The target is region 2 of a sigma-70 factor from Ruminococcus, a protein that helps bacterial RNA polymerase recognize promoters.

Target sequence: MNLSQQYDKIYRYCFFHTRCQELAEDLTQETFLRYYQHPQYQSTGKELQYLYVIARNLCIDTYRKPSAEPLSEENMPVVSVQDDDFITHVALRNALSELTAEERELILLRYVNEVPVVVMSQLYGISRFALHRKLKAILAKLRKHFGKEADGYETEI

Starting design, a 91-residue minibinder: MKDRKDRRSEREELKEELEEIQEEFREEAKEFIESFKKEVKEEIKDGSFSHSTKSILESLYEVLDKNGDSFEIFLIALLIFPIMMKLKRRR

In silico complex, binder last:
């Protein structure tokens, strides 16, 4: 496992859930420390599954802290931009808000972190076919905001 | 089972490696943002997108350019851009 490559991906995952750079860095370090503290995870073919299970559990634990703010649409980044950028930023934010937290996590794992579908299916405890259906449904939701306007020429209108 | 001293030594070595990787990541964050902005701009020039999607990508590029030091905006862009690539016209 390339530690440096996986660090970036685990950081993106933790930051996506916490919206806090320092907390995401701490959770990322703890993820790897716990992963390597258990040698039985090594050489199993399930290394990525274990890694993301640890990261997910650590992110869930931050929701239980009395001072921790729950992850929600209100905690998503807000950009102060001028003129035309404001409208575009709202559109981007609205597109993401149509997805559930689980759906956003699926997109992050599949398309940003490039986690193999077989690993994701094991992580969520669903079949690969069910996972593909979920991803297709997510893309259909997002096509409502982007794809209809994007695909009008190639697909029959 | 390893004795207490050996396990602590291995944990400390891993922690030091992780801290080095973390510092490299922080220092490279601006380079990630600039590389991503270039990639967005190249995909805009590719011409595979409809006018409406191209306009959204151009707006994303401008937001990144004006707010390029915001890691939060960069992560939103990382989430959106692969989705738009999946919606890209294919032949």
């Amino acid at each position: 496992m390339n530690l440096s490559q996986q660090y970036d991906k685990i950081y993106r995952y933790c930051f996506f859930h916490t919206r806090c750079q320092e907390l995401a860095e701490d959770l990322t370090q703890e993820t790897f420390l716990r992963y390597y503290q258990h040698p039985q995870y090594q050489s199993t073919g399930k290394e990525l599954q274990y890694l993301y299970v640890i990261a997910r559990n650590l992110c869930i634990d931050t929701y239980r802290k009395p001072s921790a703010e729950p992850l929600s649409e209100e905690n998503m980044p807000v950009v102060s931009v001028q003129d035309d950028d404001f409208i575009t930023h709202v559109a981007l934010r609205n597109a993401l808000s149509e997805l559930t937290a689980e759906e956003r996590e699926l997109i992050l794992l599949r398309y940003v972190n490039e986690v193999p579908v077989v690993v994701m299916s094991q992580l969520y405890g669903i079949s690969r076919f069910a996972l593909h259906r979920k991803l297709k449904a997510i893309l259909a939701k997002l096509r409502k905001h982007f794809g209809k306007e994007a695909d009008g020429y190639e697909t029959e209108i | 089972m390893k004795d207490r001293k050996d396990r602590r030594s291995e944990r400390e070595e891993l922690k030091e490696e992780l801290e080095e990787i973390q510092e490299e990541f922080r220092e490279e964050a601006k380079e990630f943002i600039e590389s991503f902005k270039k990639e967005v701009k190249e995909e805009i020039k590719d011409g595979s997108f409809s006018h409406s999607t191209k306009s959204i990508l151009e707006s994303l590029y401008e937001v990144l350019d004006k707010n390029g030091d915001s890691f939060e905006i960069f992560l939103i862009a990382l989430l959106i851009f692969p989705i738009m690539m999946k919606l890209k016209r294919r032949r």

The site is mostly helical. The binder's first helix lies along target residues from Leu3 to Tyr36, its second meets the stretch around Asp85 and Thr88, and its third runs from Tyr11 and Phe15 past Leu108 to Phe146. All structures and binding effects described here are computed predictions, not measurements. Each trial makes substitutions in the parent, the best binder so far, and is compared with it.

Problem: Trial 1 makes Leu79Lys in the binder's third helix. What happens to predicted affinity?

Solution: It is lower, and the parent stays. Leu79 packs against the target's Leu96, Ile107 and Leu108, whereas the lysine variant cannot be placed with confidence, so its contacts are unknown. A charge among these hydrophobic side chains is probably costly.

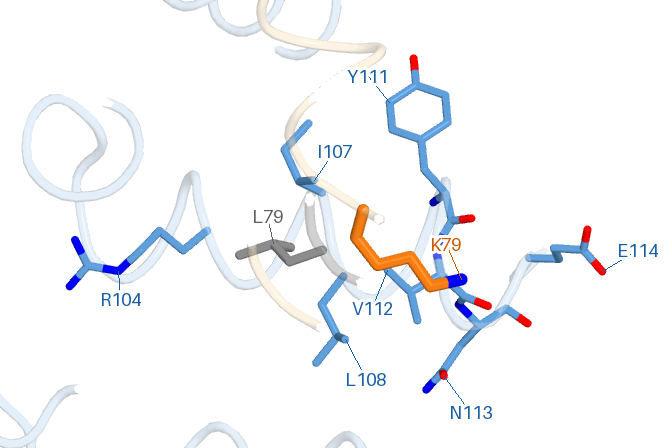
Leu79Lys laid onto the parent's pose near target Ile107 and Leu108, with the old side chain gray, the new one orange and target residues blue. Throughout, dashed lines are the polar contacts of just the one model drawn; some don't hold up in repeat predictions, and the text doesn't count them.

Problem: Trial 2 puts Arg89Val in the binder's C-terminal tail. How does the modelled interaction respond?

Solution: It gets stronger, and this variant becomes the parent. Arg89 has no lasting contact, while valine packs on the target's Tyr153. A compact nonpolar group seems to suit that ring better than a long, charged one.

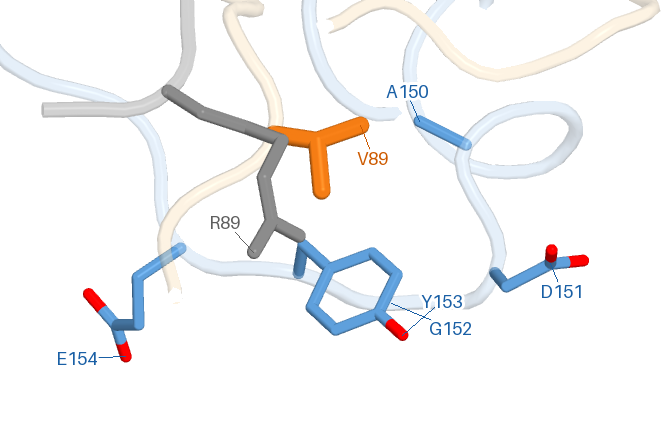
Arg89Val beside target Gly152, Tyr153 and Glu154.

Problem: Trial 3 combines Leu60Trp+Val63Ala in the second helix. How does the pair fare?

Solution: Predicted affinity is much lower, and neither substitution is kept. Leu60 rests on the target's Leu92, and tryptophan reaches Ala91 and Phe146 as well. Val63 only grazes target Thr88 and His89, while alanine packs on His89. Elsewhere, binder Ile76 gains target Phe86 and Leu92, but binder Leu75 loses Phe16. Added contacts need not mean a better fit, although the pair leaves open which substitution is responsible.

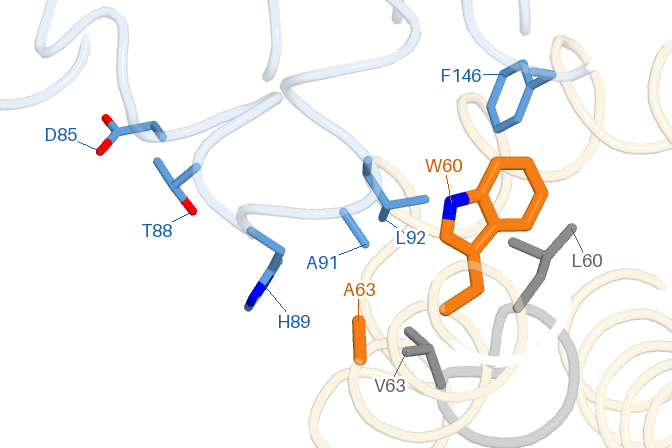
Leu60Trp+Val63Ala near target His89, Ala91, Leu92 and Phe146.

Problem: Trial 4 tests Leu75Glu+Arg90Ala, in the third helix and the tail. Which way does the prediction move?

Solution: The modelled interaction gets weaker, so the parent stands. Leu75 packs on the target's Arg12, Phe15 and Phe16; glutamate keeps the first two but forms no salt bridge with the arginine. Ala90 gives up a salt bridge to target Glu156 and merely brushes Arg143. Either loss could matter, and a few new contacts elsewhere do not compensate.

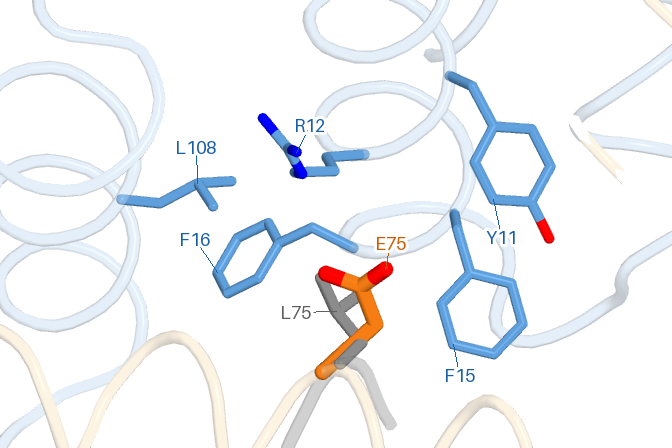
Leu75Glu among target Arg12, Phe15 and Phe16.

Problem: Trial 5 pairs Glu17Met+Arg90Glu, in the first helix and the tail. What follows?

Solution: Predicted affinity is lower, and both are dropped. Methionine packs on the target's Leu3 just as Glu17 does. Glu90 loses the salt bridge to target Glu156 and finds no stable partner. Repulsion from that acidic stretch is plausible, but the methionine's effect cannot be separated out.

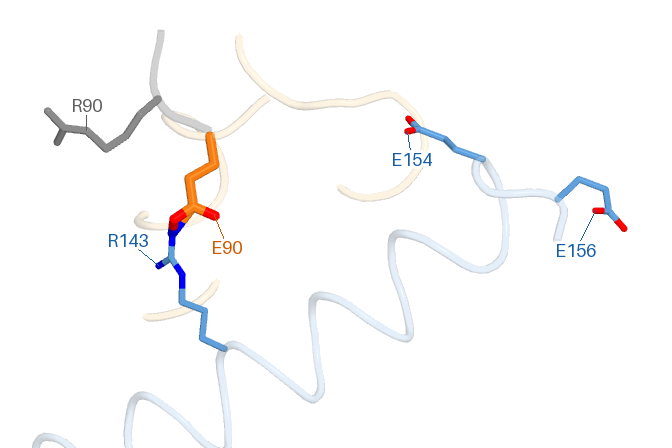
Arg90Glu near target Arg143, Glu154 and Glu156.

Problem: Trial 6 adds a hydroxyl group with Phe71Tyr, early in the third helix. What does it do?

Solution: The modelled interaction gets stronger, and Tyr71 joins the parent. Both rings pack on the target's Tyr11 and Phe15, so the contacts do not explain the gain. Tyrosine may preserve the aromatic packing while offering a more water-compatible edge.

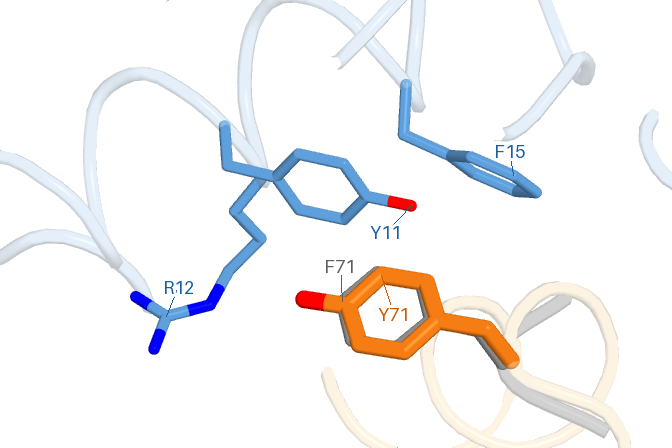
Phe71Tyr against target Tyr11, Arg12 and Phe15.

Problem: Trial 7 makes Tyr71Met at the same position. How does methionine compare?

Solution: It gives lower predicted affinity, and tyrosine stays. Methionine still touches the target's Tyr11 and Phe15. Elsewhere, binder Arg11 gains a salt bridge to target Glu30, and binder Gln22 a hydrogen bond to Tyr7, without rescuing the design. Since phenylalanine and tyrosine both offer a flat ring, the two target aromatics probably favor that shape over a flexible chain.

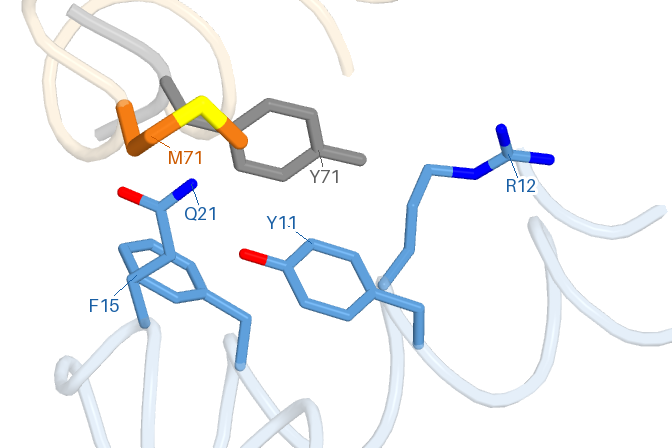
Tyr71Met beside target Tyr11 and Phe15.

Problem: Trial 8 introduces Leu60Gln in the second helix. What is its effect?

Solution: The modelled interaction gets much weaker, and the parent is unchanged. Glutamine leaves the target's Leu92 for Val90 and Ala91, the pose shifts, and binder Ile56 loses target Phe146. Together with the tryptophan variant, this suggests that a medium-sized hydrophobic side chain here helps seat the helix.

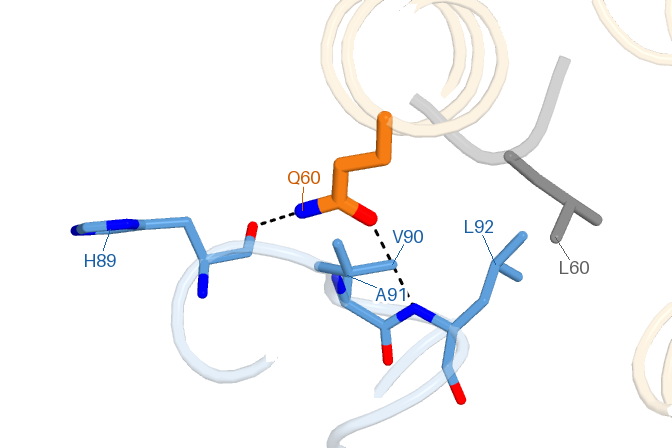
Leu60Gln near target Val90, Ala91 and Leu92, with the old binder laid onto the new pose.

Problem: Trial 9 places Arg26Phe in the first helix. Where does predicted affinity go?

Solution: It is lower, so arginine is retained. Arg26 forms a salt bridge with the target's Glu25. Phenylalanine packs on Tyr11, Gln21 and Glu25 but cannot pair with a charge. At this polar spot, the ion pair appears to be worth more than broader packing.

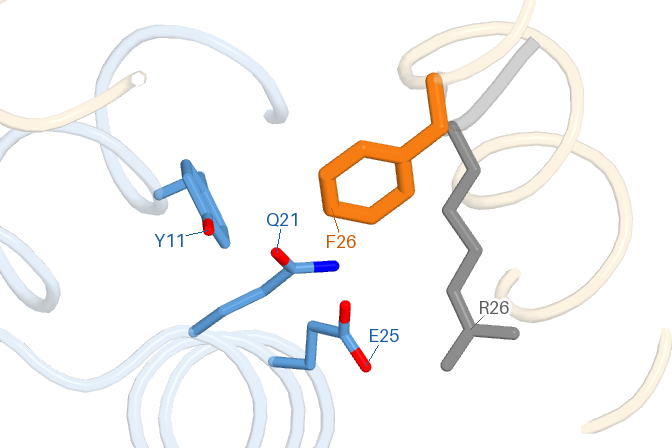
Arg26Phe near target Tyr11, Gln21 and Glu25.

Problem: Trial 10 tries Leu87Thr at the end of the third helix. How does the design respond?

Solution: The modelled interaction gets weaker, and Leu87 stays. Leucine packs on the target's Arg143 and Phe146, while threonine makes only glancing contact with Ala150. Neighboring binder Lys86 also loses target Leu139. Threonine is probably too short and polar to hold this end of the helix down.

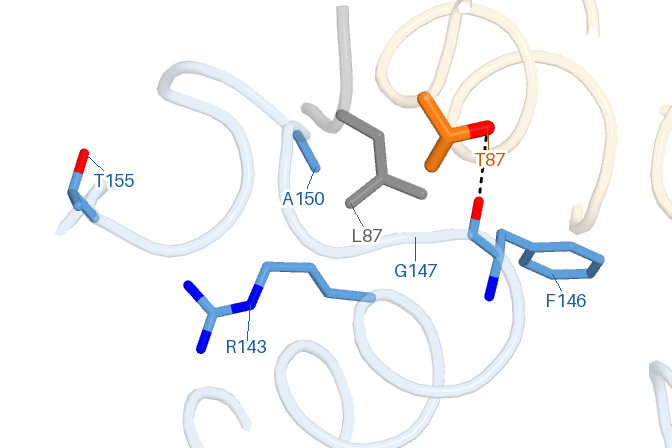
Leu87Thr near target Arg143, Phe146 and Ala150.

Problem: Trial 11 makes Arg90His in the tail. What does the prediction say?

Solution: Predicted affinity is about the same, and the parent is kept. In this parent Arg90 has no persistent target contact, and neither does histidine. The earlier salt bridge to target Glu156 therefore looks dispensable, a reason for caution in blaming its loss for trials 4 and 5.

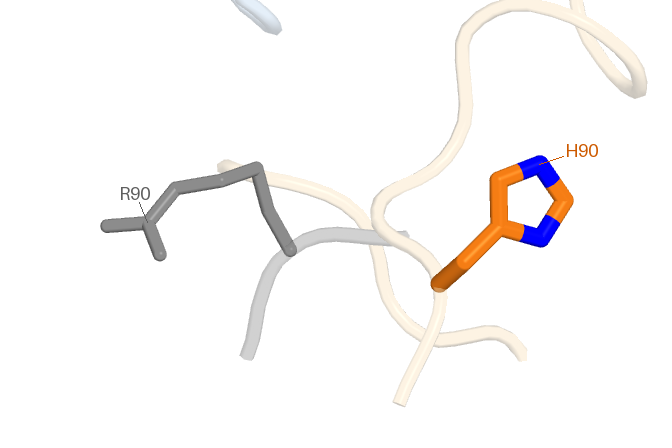
Arg90His, with the old binder laid onto the new pose and no target residue close enough to draw.

Problem: Trial 12 puts Pro82Met within the third helix. What comes of it?

Solution: The modelled interaction is essentially unchanged, so proline remains. Both residues pack on the target's Tyr111. Methionine usually suits a helix better than proline does, but here it finds no additional partner and brings no evident benefit.

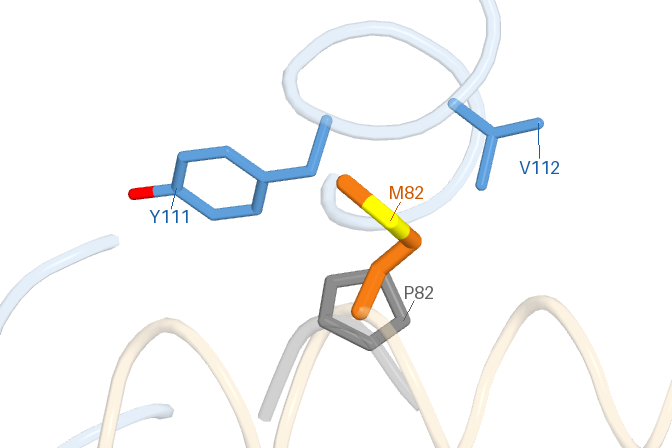
Pro82Met beside target Tyr111 and Val112.

Problem: Trial 13 tests Met84Ile, also in the third helix. How does isoleucine fare?

Solution: Predicted affinity holds about level, and the parent stays. Either side chain packs on the target's Phe146. Nearby, binder Ile80 gains Phe146 and binder Ile83 gains target Leu139, while binder Leu75 loses Arg12. The position seems to accept either hydrophobic shape.

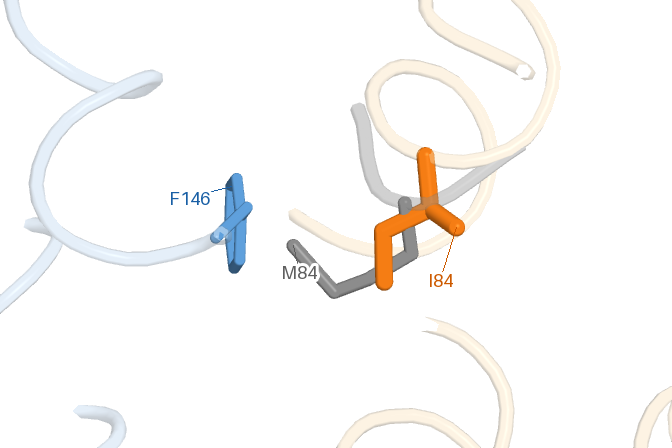
Met84Ile against target Phe146.

Problem: Trial 14 combines Leu79Met+Pro82Gly, one helical turn apart. What is the result?

Solution: Predicted affinity is higher, and both substitutions enter the parent. Methionine keeps leucine's contacts with the target's Phe16, Ile107 and Leu108 and adds Val112. Glycine gives up proline's packing on Tyr111. A longer, flexible hydrophobic chain may fill the pocket better, and removing proline may let the helix adjust, but neither substitution is tested alone.

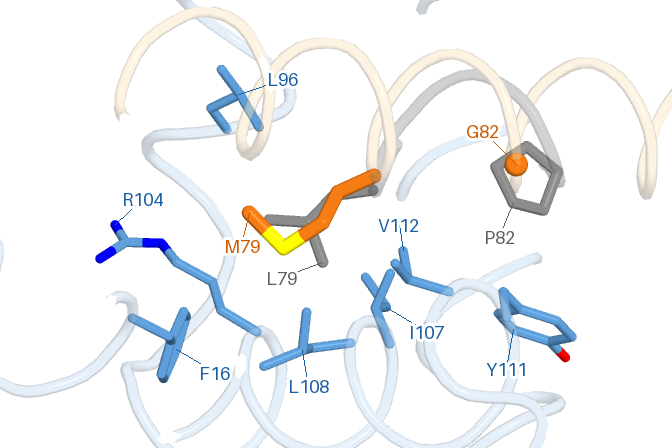
Leu79Met+Pro82Gly among target Phe16, Ile107, Leu108, Tyr111 and Val112.

Problem: Trial 15 makes Val63Tyr+Ile83Ala, in the second and third helices. How does the modelled interaction compare?

Solution: It is about the same, and neither is carried forward. Val63 packs on the target's Phe86; tyrosine instead hydrogen-bonds to His89 and packs on His89 and Leu92. Ile83 packs on target Ile107 and Leu142, whereas alanine only skims its neighbors. A gain may be cancelling a loss, or both changes may matter little.

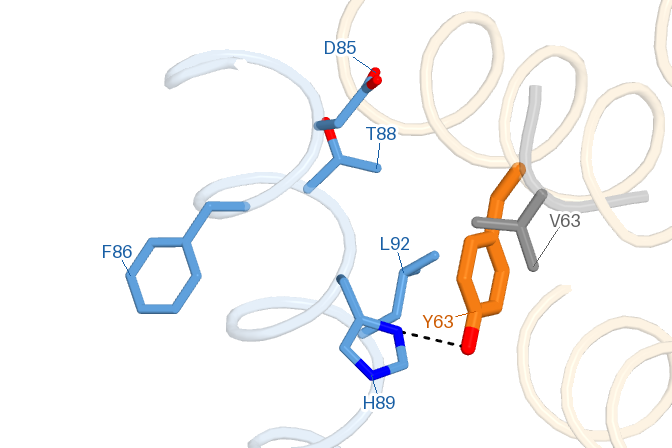
Val63Tyr near target Phe86, His89 and Leu92.

Problem: Trial 16 reverses a charge with Glu24Arg in the first helix. What happens?

Solution: Predicted affinity shows no real change, and the parent stands. Glu24 has no consistent target contact, and arginine just brushes the target's Ser4. The position probably faces mostly solvent, where either charge is acceptable.

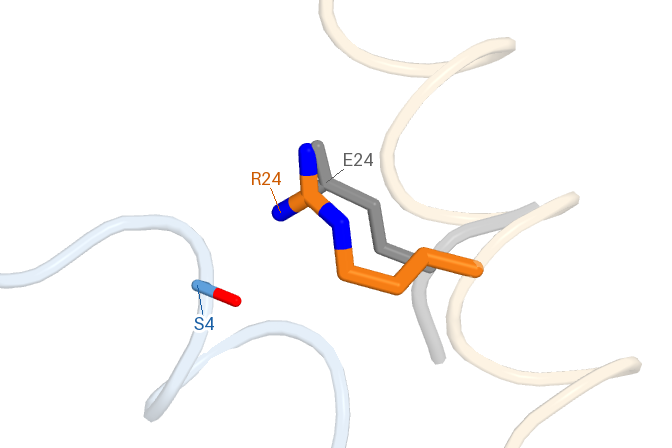
Glu24Arg near target Ser4.

Problem: Trial 17 introduces Ile21Asp in the same helix. What is the effect on the modelled interaction?

Solution: It gets much weaker, and Ile21 is kept. Isoleucine packs on the target's Leu3 and Tyr7, but aspartate retains only Tyr7, and binder Glu17 loses Leu3 too. A short, charged side chain likely both uncovers this hydrophobic patch and pays a price for shedding water.

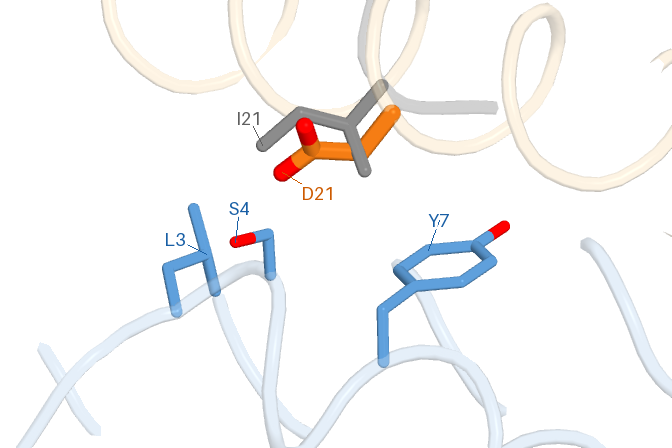
Ile21Asp beside target Leu3, Ser4 and Tyr7.

Problem: Trial 18 makes Leu75Thr in the third helix. How does threonine compare?

Solution: Predicted affinity is much lower, so leucine stays. Leu75 packs on the target's Arg12, Phe16 and Leu108. Threonine loses Phe16 and only lightly touches Arg12, Phe15 and Leu108. The glutamate variant also lost Phe16, which suggests that this pocket needs leucine's nonpolar bulk and reach.

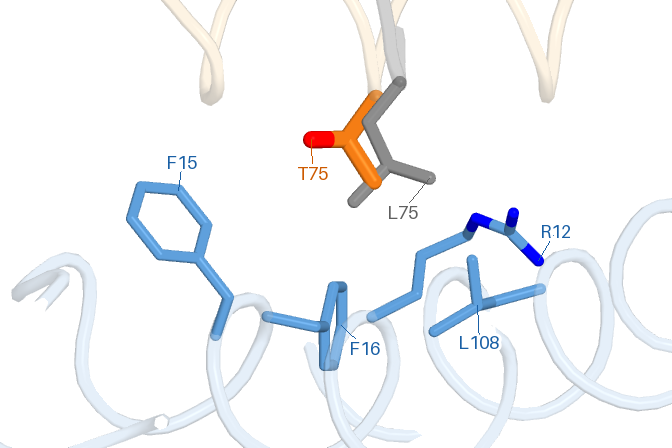
Leu75Thr among target Arg12, Phe15, Phe16 and Leu108.

The best design overall comes from trial 14 and carries Phe71Tyr+Leu79Met+Pro82Gly+Arg89Val. Its predicted affinity is much higher than that of the starting design, and its interface is modelled with confidence.

Final design: MKDRKDRRSEREELKEELEEIQEEFREEAKEFIESFKKEVKEEIKDGSFSHSTKSILESLYEVLDKNGDSYEIFLIALMIFGIMMKLKVRR

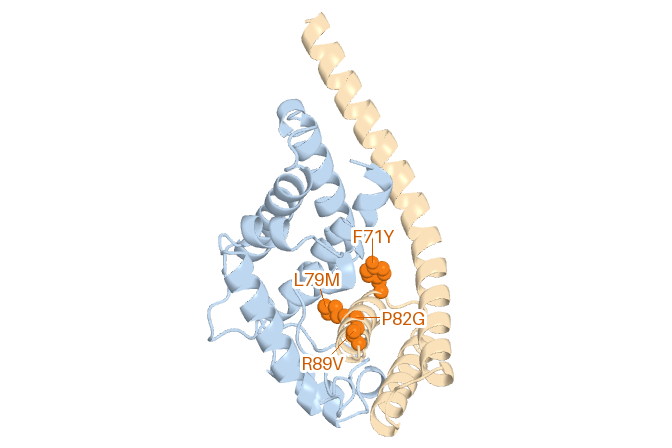
The whole final complex, with the target pale blue, the binder pale orange and the side chains that differ from the start as orange spheres.

Against this target, the predictions favor a largely hydrophobic face on the binder's third helix. That means tyrosine at 71 against target Tyr11 and Phe15, leucine at 75 against Phe16 and Leu108, and leucine at 87 against Arg143 and Phe146. They also favor methionine at 79, reaching target Ile107, Leu108 and Val112, though only in combination with glycine at 82.

Elsewhere in the binder, they favor isoleucine at 21 on target Leu3 and Tyr7, arginine at 26 to pair with Glu25, leucine at 60 near Leu92, and valine at 89 on Tyr153. Binder positions 24, 82, 84 and 90 each tolerate at least one alternative. The changes to avoid, by these predictions, are charged or polar side chains at 21, 60, 75, 79 and 87, loss of the ring at 71, and trading the salt bridge at 26 for extra packing.